How can a binder grip a site made largely of loops, where glycines leave backbone exposed and a few hydrophobic side chains sit among polar and charged ones? Covering the greasy surfaces is useful, but any polar group buried along the way needs a partner to replace water. That is the problem a heme-binding protein from Alphaproteobacteria poses for this nanobody. All structures and binding effects here are computed, not measured.

Target sequence: MTDTTPFLKLTNEGAHKIMAAAVAKAHETGVPECISVVDPGGHLICFTKMDGAFVQSIDSSLRKAMTSASYGNPTGLMPEGPDIRLAIATDGKRINLPGGLPIIVDGHVIGGIGVGSGTGAEDHVVAKAGVAALEGAQQFD

Starting nanobody: QLQLVESGGGLVQAGGSMRLSCAASRNIIDYSMGWHRQAPGKQRELVAKITGTVANYADSVKGRFTISRDNTKNTVYLQMNSLKVEDTAVYYCAAVLVEMTDEYWGQGTQVTVSS

Predicted structure:
Amino acid sequence: MTDTTPFLKLTNEGAHKIMAAAVAKAHETGVPECISVVDPGGHLICFTKMDGAFVQSIDSSLRKAMTSASYGNPTGLMPEGPDIRLAIATDGKRINLPGGLPIIVDGHVIGGIGVGSGTGAEDHVVAKAGVAALEGAQQFD
Amino acid sequence: QLQLVESGGGLVQAGGSMRLSCAASRNIIDYSMGWHRQAPGKQRELVAKITGTVANYADSVKGRFTISRDNTKNTVYLQMNSLKVEDTAVYYCAAVLVEMTDEYWGQGTQVTVSS
């Protein structure tokens, strides 16, 4: 082990590519969404609120993106009980709602996407479309 | 546990109108509400849905059907105008809490359009 290591992180251009694909999918589903894309540290890169999306999903989309980037897994899979305790412990940065996906390239979590305002299934479909736009990114079912 | 009960179905002549109602056992303000239908020998298909104030329709019913909700009565409506024989189906009310995955379904109401 050395004191430093190279890492990969999502660029602004990559984040906007992901955003454009997610927005296109949301138009296809007909359900307006809030969409957040974050870097590997959970810091916001870009965000959109489509007209008609819920204001609360500004926060939930961001927290889903942060959660997925932090854990390297899709959001919404935590059992009931621990999910609430972790949300309290993290001041809501860890949230157990479907619609978040990590962006993983060459085994590195380079960022995350979070989608809110549809049903959990609709949010997940839009998040998948965003991740699919980035060549080499791990895909999720 | 959210329970949904459809009403208002029946027999109607082609070109006629009918209004379906879906009564919910609890407040529905945070739910994506929808109407689906299943014709004999076909898969269930989405007809209309409303999430917040945003409504979406299947292409086959655009301009003829209108989904609406009255959150004070916990009720969702489907106004069906200019009915066609191909609109004959069992119509189901469905609900999914926004950003969640659990689905709640009514038992369905038959709509029959005669020529």

Numbering runs sequentially along each chain, with no antibody scheme. At the start, CDR2 meets target T29, G30, P32, F54 and E122, while CDR3 lies along target G116 to G120 and reaches the helix bearing S57, S60 and K64. Each mutant is made from, and compared with, the best design so far, called the parent.

What happens with N56->Y and V96->T together? In CDR2, N56 rests against target G30 and hydrogen bonds to its backbone; in CDR3, V96 contacts target T119.

Result: The calculation is indifferent, and the parent stays. Y56 trades the hydrogen bond for contact with both target T29 and G30, while T96, similar in shape to valine, still meets T119.

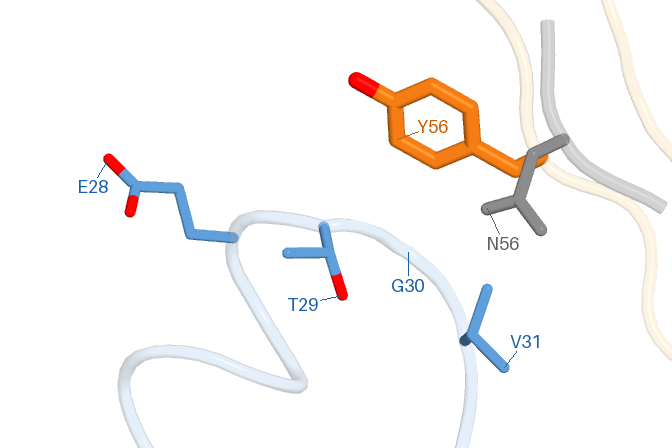
N56->Y beside target E28 to V31, with the old side chain gray, the new one orange and target residues blue. In every panel, a dashed line is a polar contact in that particular model; the text follows the consensus of the predictions, so the two can differ.

What about two glutamines in CDR3, V96->Q and L97->Q? Binder V96 lies against target T119, which binder L97 only grazes.

Result: The modelled interface is about as good as before, and neither mutation is kept. Q96 still meets target T119, Q97 skims T119 and G120, and binder T101 loses contact with G120. Neither position seems to need a hydrophobic side chain.

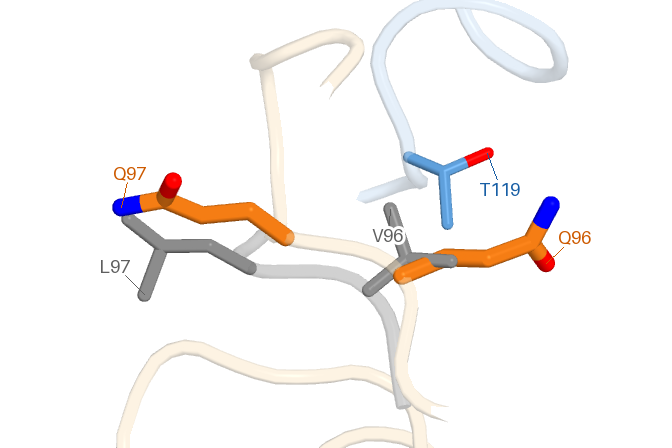
V96->Q and L97->Q, shown with target T119.

How does K49->T fare alongside V98->Y? K49 in CDR2 forms a salt bridge with target E122 and a hydrogen bond to the T29 backbone. V98 in CDR3 sits against target F54 and S117.

Result: The pair is disfavored by the calculation, which finds no reliable placement for the nanobody. Losing the lysine's polar contacts could be responsible, as could crowding by the tyrosine; this mutant cannot separate them.

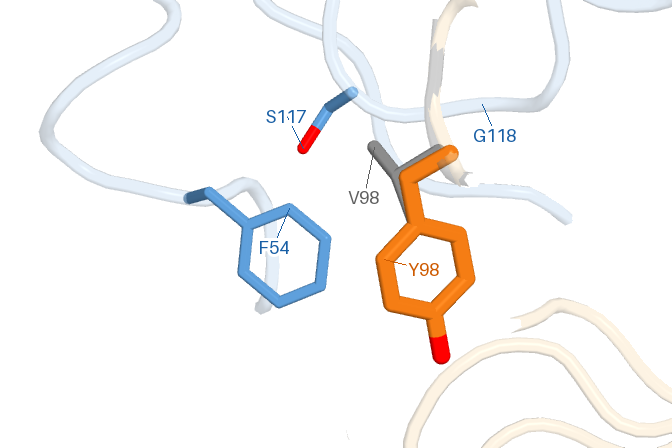
V98->Y, shown with target F54, S117 and G118.

What if N56->Y is paired with G52->N? Binder G52, in CDR2, only brushes target F54, while N56 touches target G30 and bonds to its backbone.

Result: The modelled interface improves, and this mutant becomes the parent. N52 hydrogen bonds to the backbone of target G52 and leans on F54, and Y56 again covers target T29 and G30. Binder T51 and T101 lose their packing against target F54 and G120, respectively. Since N56->Y brings no gain in its earlier pairing, N52 is the likelier contributor, though neither mutation is tested alone.

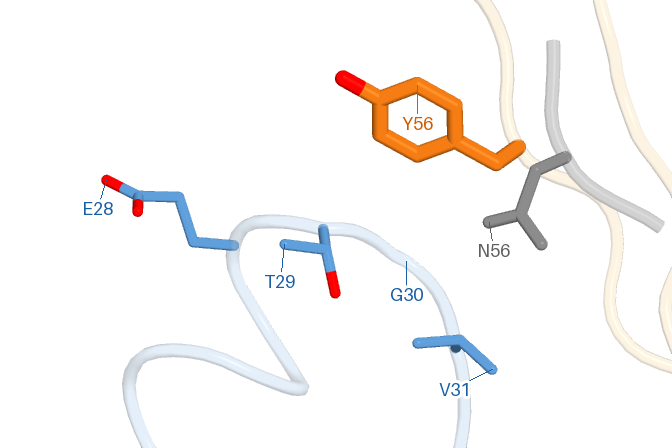
N56->Y, shown with target E28, T29, G30 and V31.

What does T51->L do? This CDR2 threonine now makes only glancing contact with target V31, F54 and S117.

Result: The calculation disfavors it. L51 packs against target F54, and binder E99 gains packing with target S117, so the contacts do not explain the decline. The larger side chain may fit awkwardly.

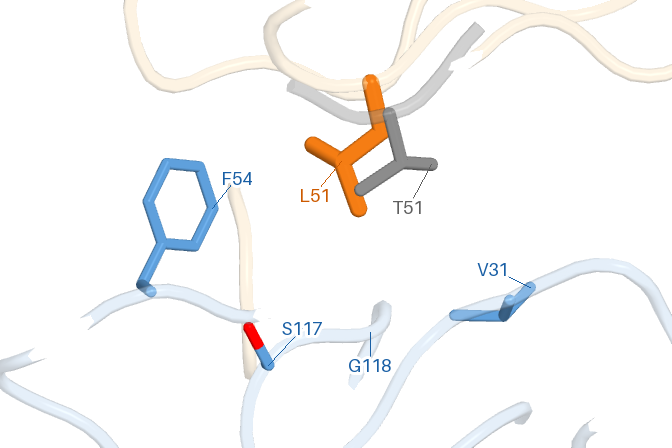
T51->L among target V31, F54, S117 and G118.

How do Y56->S and E99->H fare together? Y56 covers target T29 and G30. E99, in CDR3, hydrogen bonds to target S57 and S60, forms a salt bridge with K64, touches G116 and bonds to the backbone of S117 and G118, all near the like-charged D123.

Result: The modelled interface deteriorates sharply, leaving no dependable pose. Histidine lacks the negative charge that complements target K64, a plausible cause, but removing the tyrosine ring may also contribute.

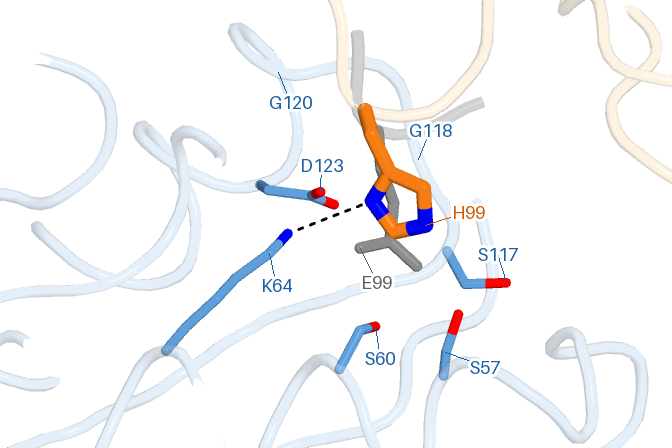
E99->H, with target residues including S57, S60, K64 and D123.

What follows from V98->F alone? The parent's valine contacts target F54 and S117.

Result: This mutant is strongly disfavored, and its position on the target becomes uncertain. An aromatic ring might seem a natural partner for target F54, but there is probably too little room for one beside the S117 loop.

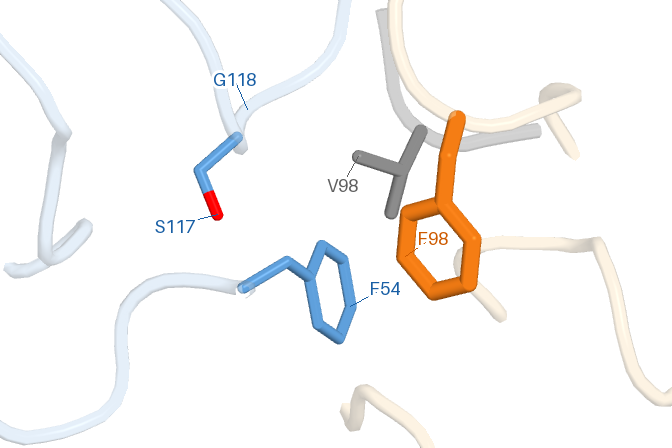
V98->F, shown with target F54, S117 and G118.

How does Y56->L compare with the parent? The tyrosine lies across target T29 and G30.

Result: The modelled interface deteriorates. L56 reaches only G30, and binder K49 and N52 lose their hydrogen bonds to the target backbone. A new bond from binder T53 to the backbone of target G52, and renewed contact between binder T101 and target G120, do not compensate. The broad ring may help hold CDR2 in place.

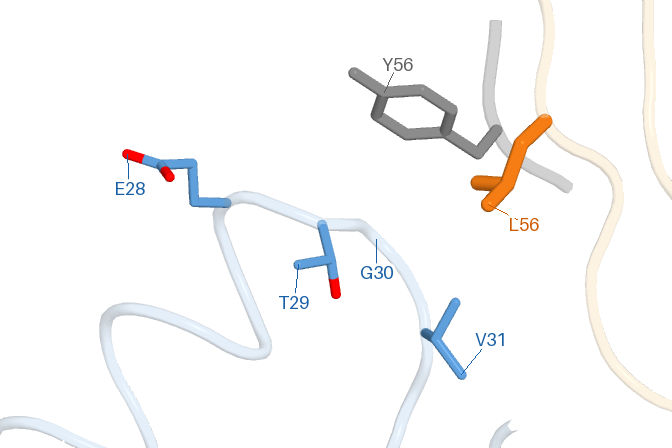
Y56->L beside target E28 to V31.

What is the effect of E99->S by itself? The glutamate links target S57, S60 and K64 to the G116 to G118 stretch, although it sits near the acidic D123.

Result: The calculation disfavors it heavily and cannot settle on a complex. Serine removes any repulsion from target D123, but it is uncharged and probably too short to reach the glutamate's partners on the helix.

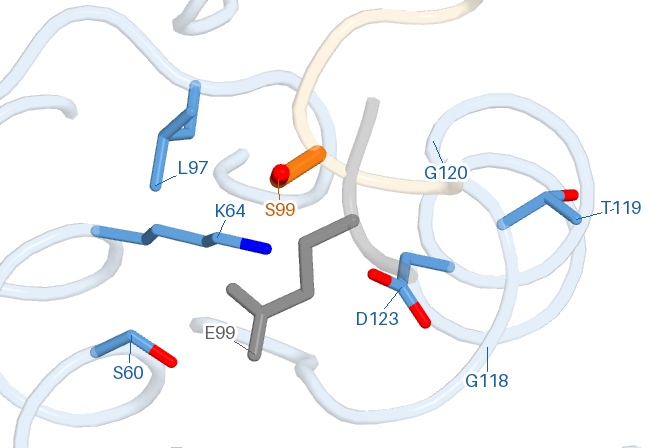
E99->S laid onto the parent's pose, with target residues including S60, K64 and D123.

And E99->M? The same glutamate, with its salt bridge to target K64 and hydrogen bonds to S57 and S60, gives way to a nonpolar side chain of similar length.

Result: Again the mutant is strongly disfavored, with no trustworthy pose. Length alone appears insufficient. Together with the serine and histidine mutants, this points to the carboxylate as the feature the site rewards.

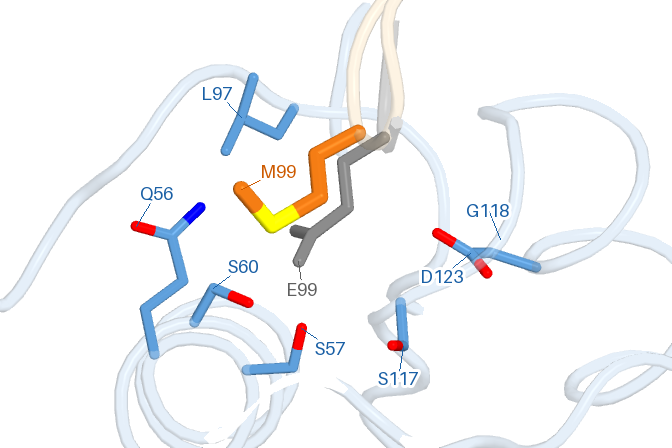
E99->M, with target residues including Q56, S57, S60 and D123.

What comes of I29->G, which removes a CDR1 side chain? Binder I29 only skims target F54.

Result: The mutation is favored by the calculation and joins the parent. G29 is just as marginal to F54, so the contacts offer no explanation. Glycine may let CDR1 adopt a more comfortable conformation.

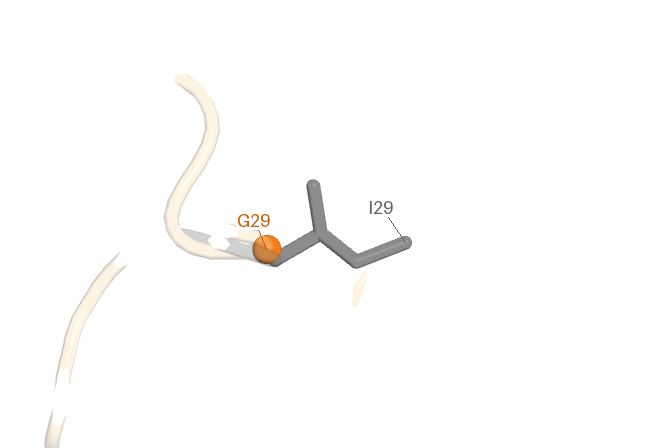
I29->G, with no target residue close enough to be drawn.

What happens when V98->Y comes with M100->H? V98 touches target F54 and S117, and M100, also in CDR3, shares a backbone hydrogen bond with target G120.

Result: The modelled interface deteriorates. H100 keeps the backbone bond and adds contact with target L97, and binder E99 gains packing with target S117. However, Y98 retains only target F54, and binder N52 loses its hold on target G52 and F54. The ring may displace N52, consistent with the other aromatic mutants at 98, though H100 could share the blame.

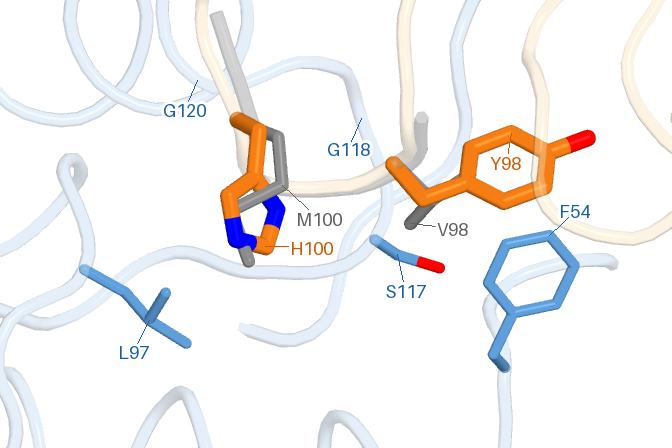
V98->Y and M100->H, shown with target F54, L97, S117, G118 and G120.

What does N52->M change? The asparagine hydrogen bonds to the backbone of target G52 and rests on F54.

Result: The calculation disfavors it by a wide margin. M52 spreads across target G52, A53 and F54 but loses the hydrogen bond. Covering this backbone without offering it a polar partner seems a poor exchange.

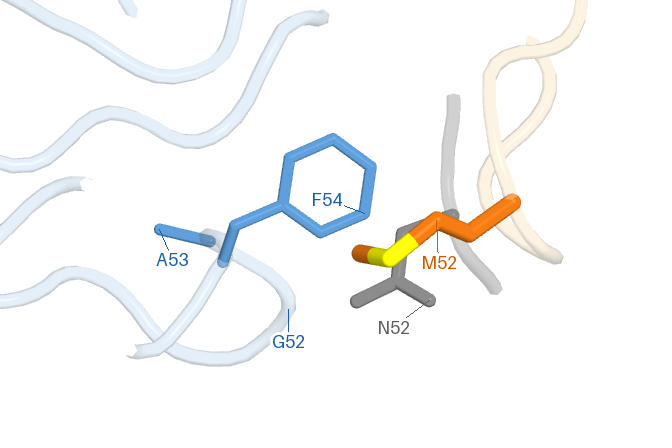
N52->M beside target G52, A53 and F54.

How do S32->V and T53->D fare? S32 in CDR1 lightly touches target T119, and T53 in CDR2 grazes target G52.

Result: The modelled interface improves, and both mutations pass into the parent. V32 settles against target G118 and T119, D53 has no lasting target contact, and binder T51 gains packing with target P32. The valine's added contact is the more visible explanation, but an indirect effect of the aspartate cannot be excluded.

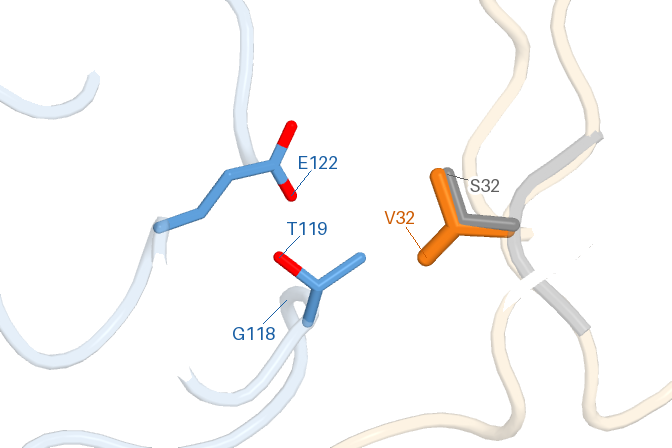
S32->V, shown with target G118, T119 and E122.

What about V98->I, which adds one carbon? The valine still lies against target F54 and S117.

Result: The calculation sees little difference, so valine stays. I98 keeps target F54 and exchanges S117 for Q56, suggesting that modest aliphatic growth can be accommodated.

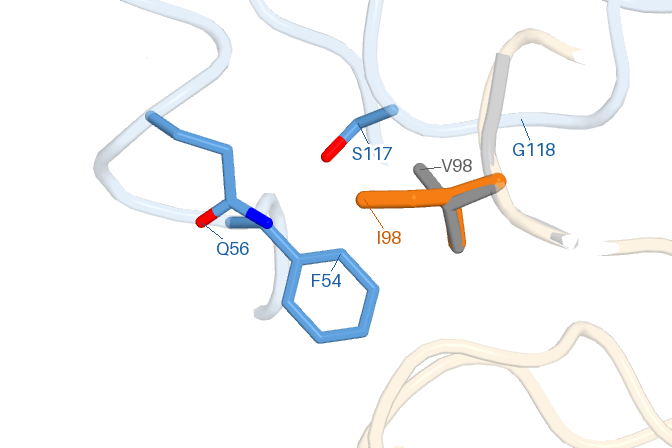
V98->I among target F54, Q56, S117 and G118.

And V98->S? Here the valine touching target F54 and S117 becomes smaller and polar.

Result: The modelled interface holds about level, and the parent is retained. S98 still contacts target F54 and hydrogen bonds to the S117 backbone, which may offset the lost nonpolar surface.

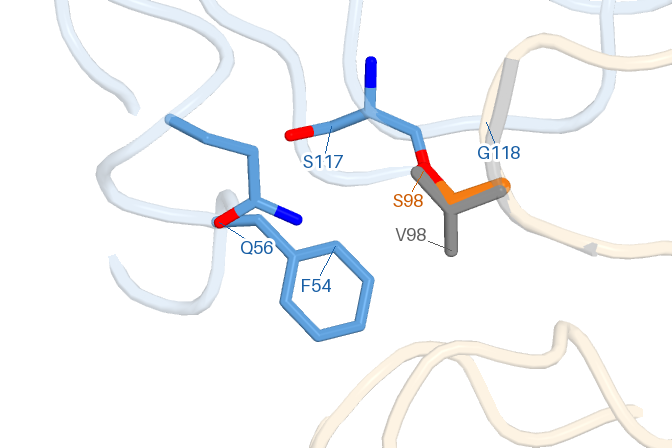
V98->S among target F54, Q56, S117 and G118.

The best design overall carries I29->G, S32->V, G52->N, T53->D and N56->Y. The calculation favors it greatly over the start and predicts its interface with confidence.

Final nanobody: QLQLVESGGGLVQAGGSMRLSCAASRNIGDYVMGWHRQAPGKQRELVAKITNDVAYYADSVKGRFTISRDNTKNTVYLQMNSLKVEDTAVYYCAAVLVEMTDEYWGQGTQVTVSS

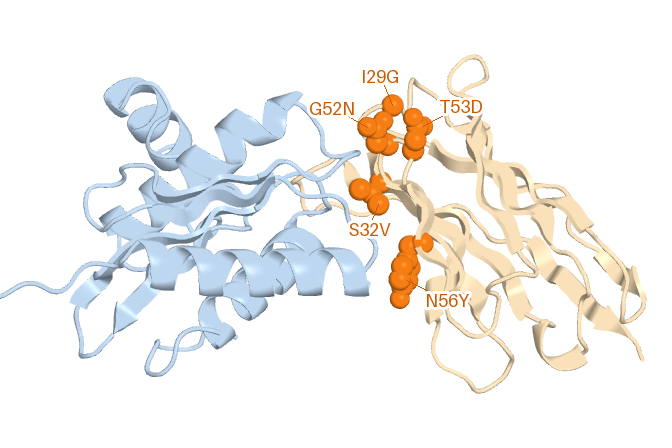
The whole final complex, with the target pale blue, the binder pale orange and the side chains that differ from the start as orange spheres.

What, then, does this target want from a binder? Above all, the predictions favor glutamate at binder position 99, facing target S57, S60 and K64, with the CDR3 backbone bonded to target G118 and G120. Next to it, position 98 suits a compact side chain: valine, isoleucine and serine fare alike. Binder positions 96 and 97 tolerate polar replacements.

In CDR2, the predictions favor asparagine at 52 to pair with exposed target backbone, and tyrosine over leucine at 56 to cover target T29 and G30. Binder K49 keeps its salt bridge to target E122, though its contribution is never isolated. In CDR1, they favor glycine at 29, for unclear reasons, and valine at 32 against target G118 and T119, at least in company with binder D53.

The changes to avoid, by these predictions, are removing the carboxylate at 99, putting an aromatic ring at 98, and placing larger hydrophobic side chains at 51 or 52. Extra contact appears useful here only when it fits the available space and leaves the target's polar groups with partners.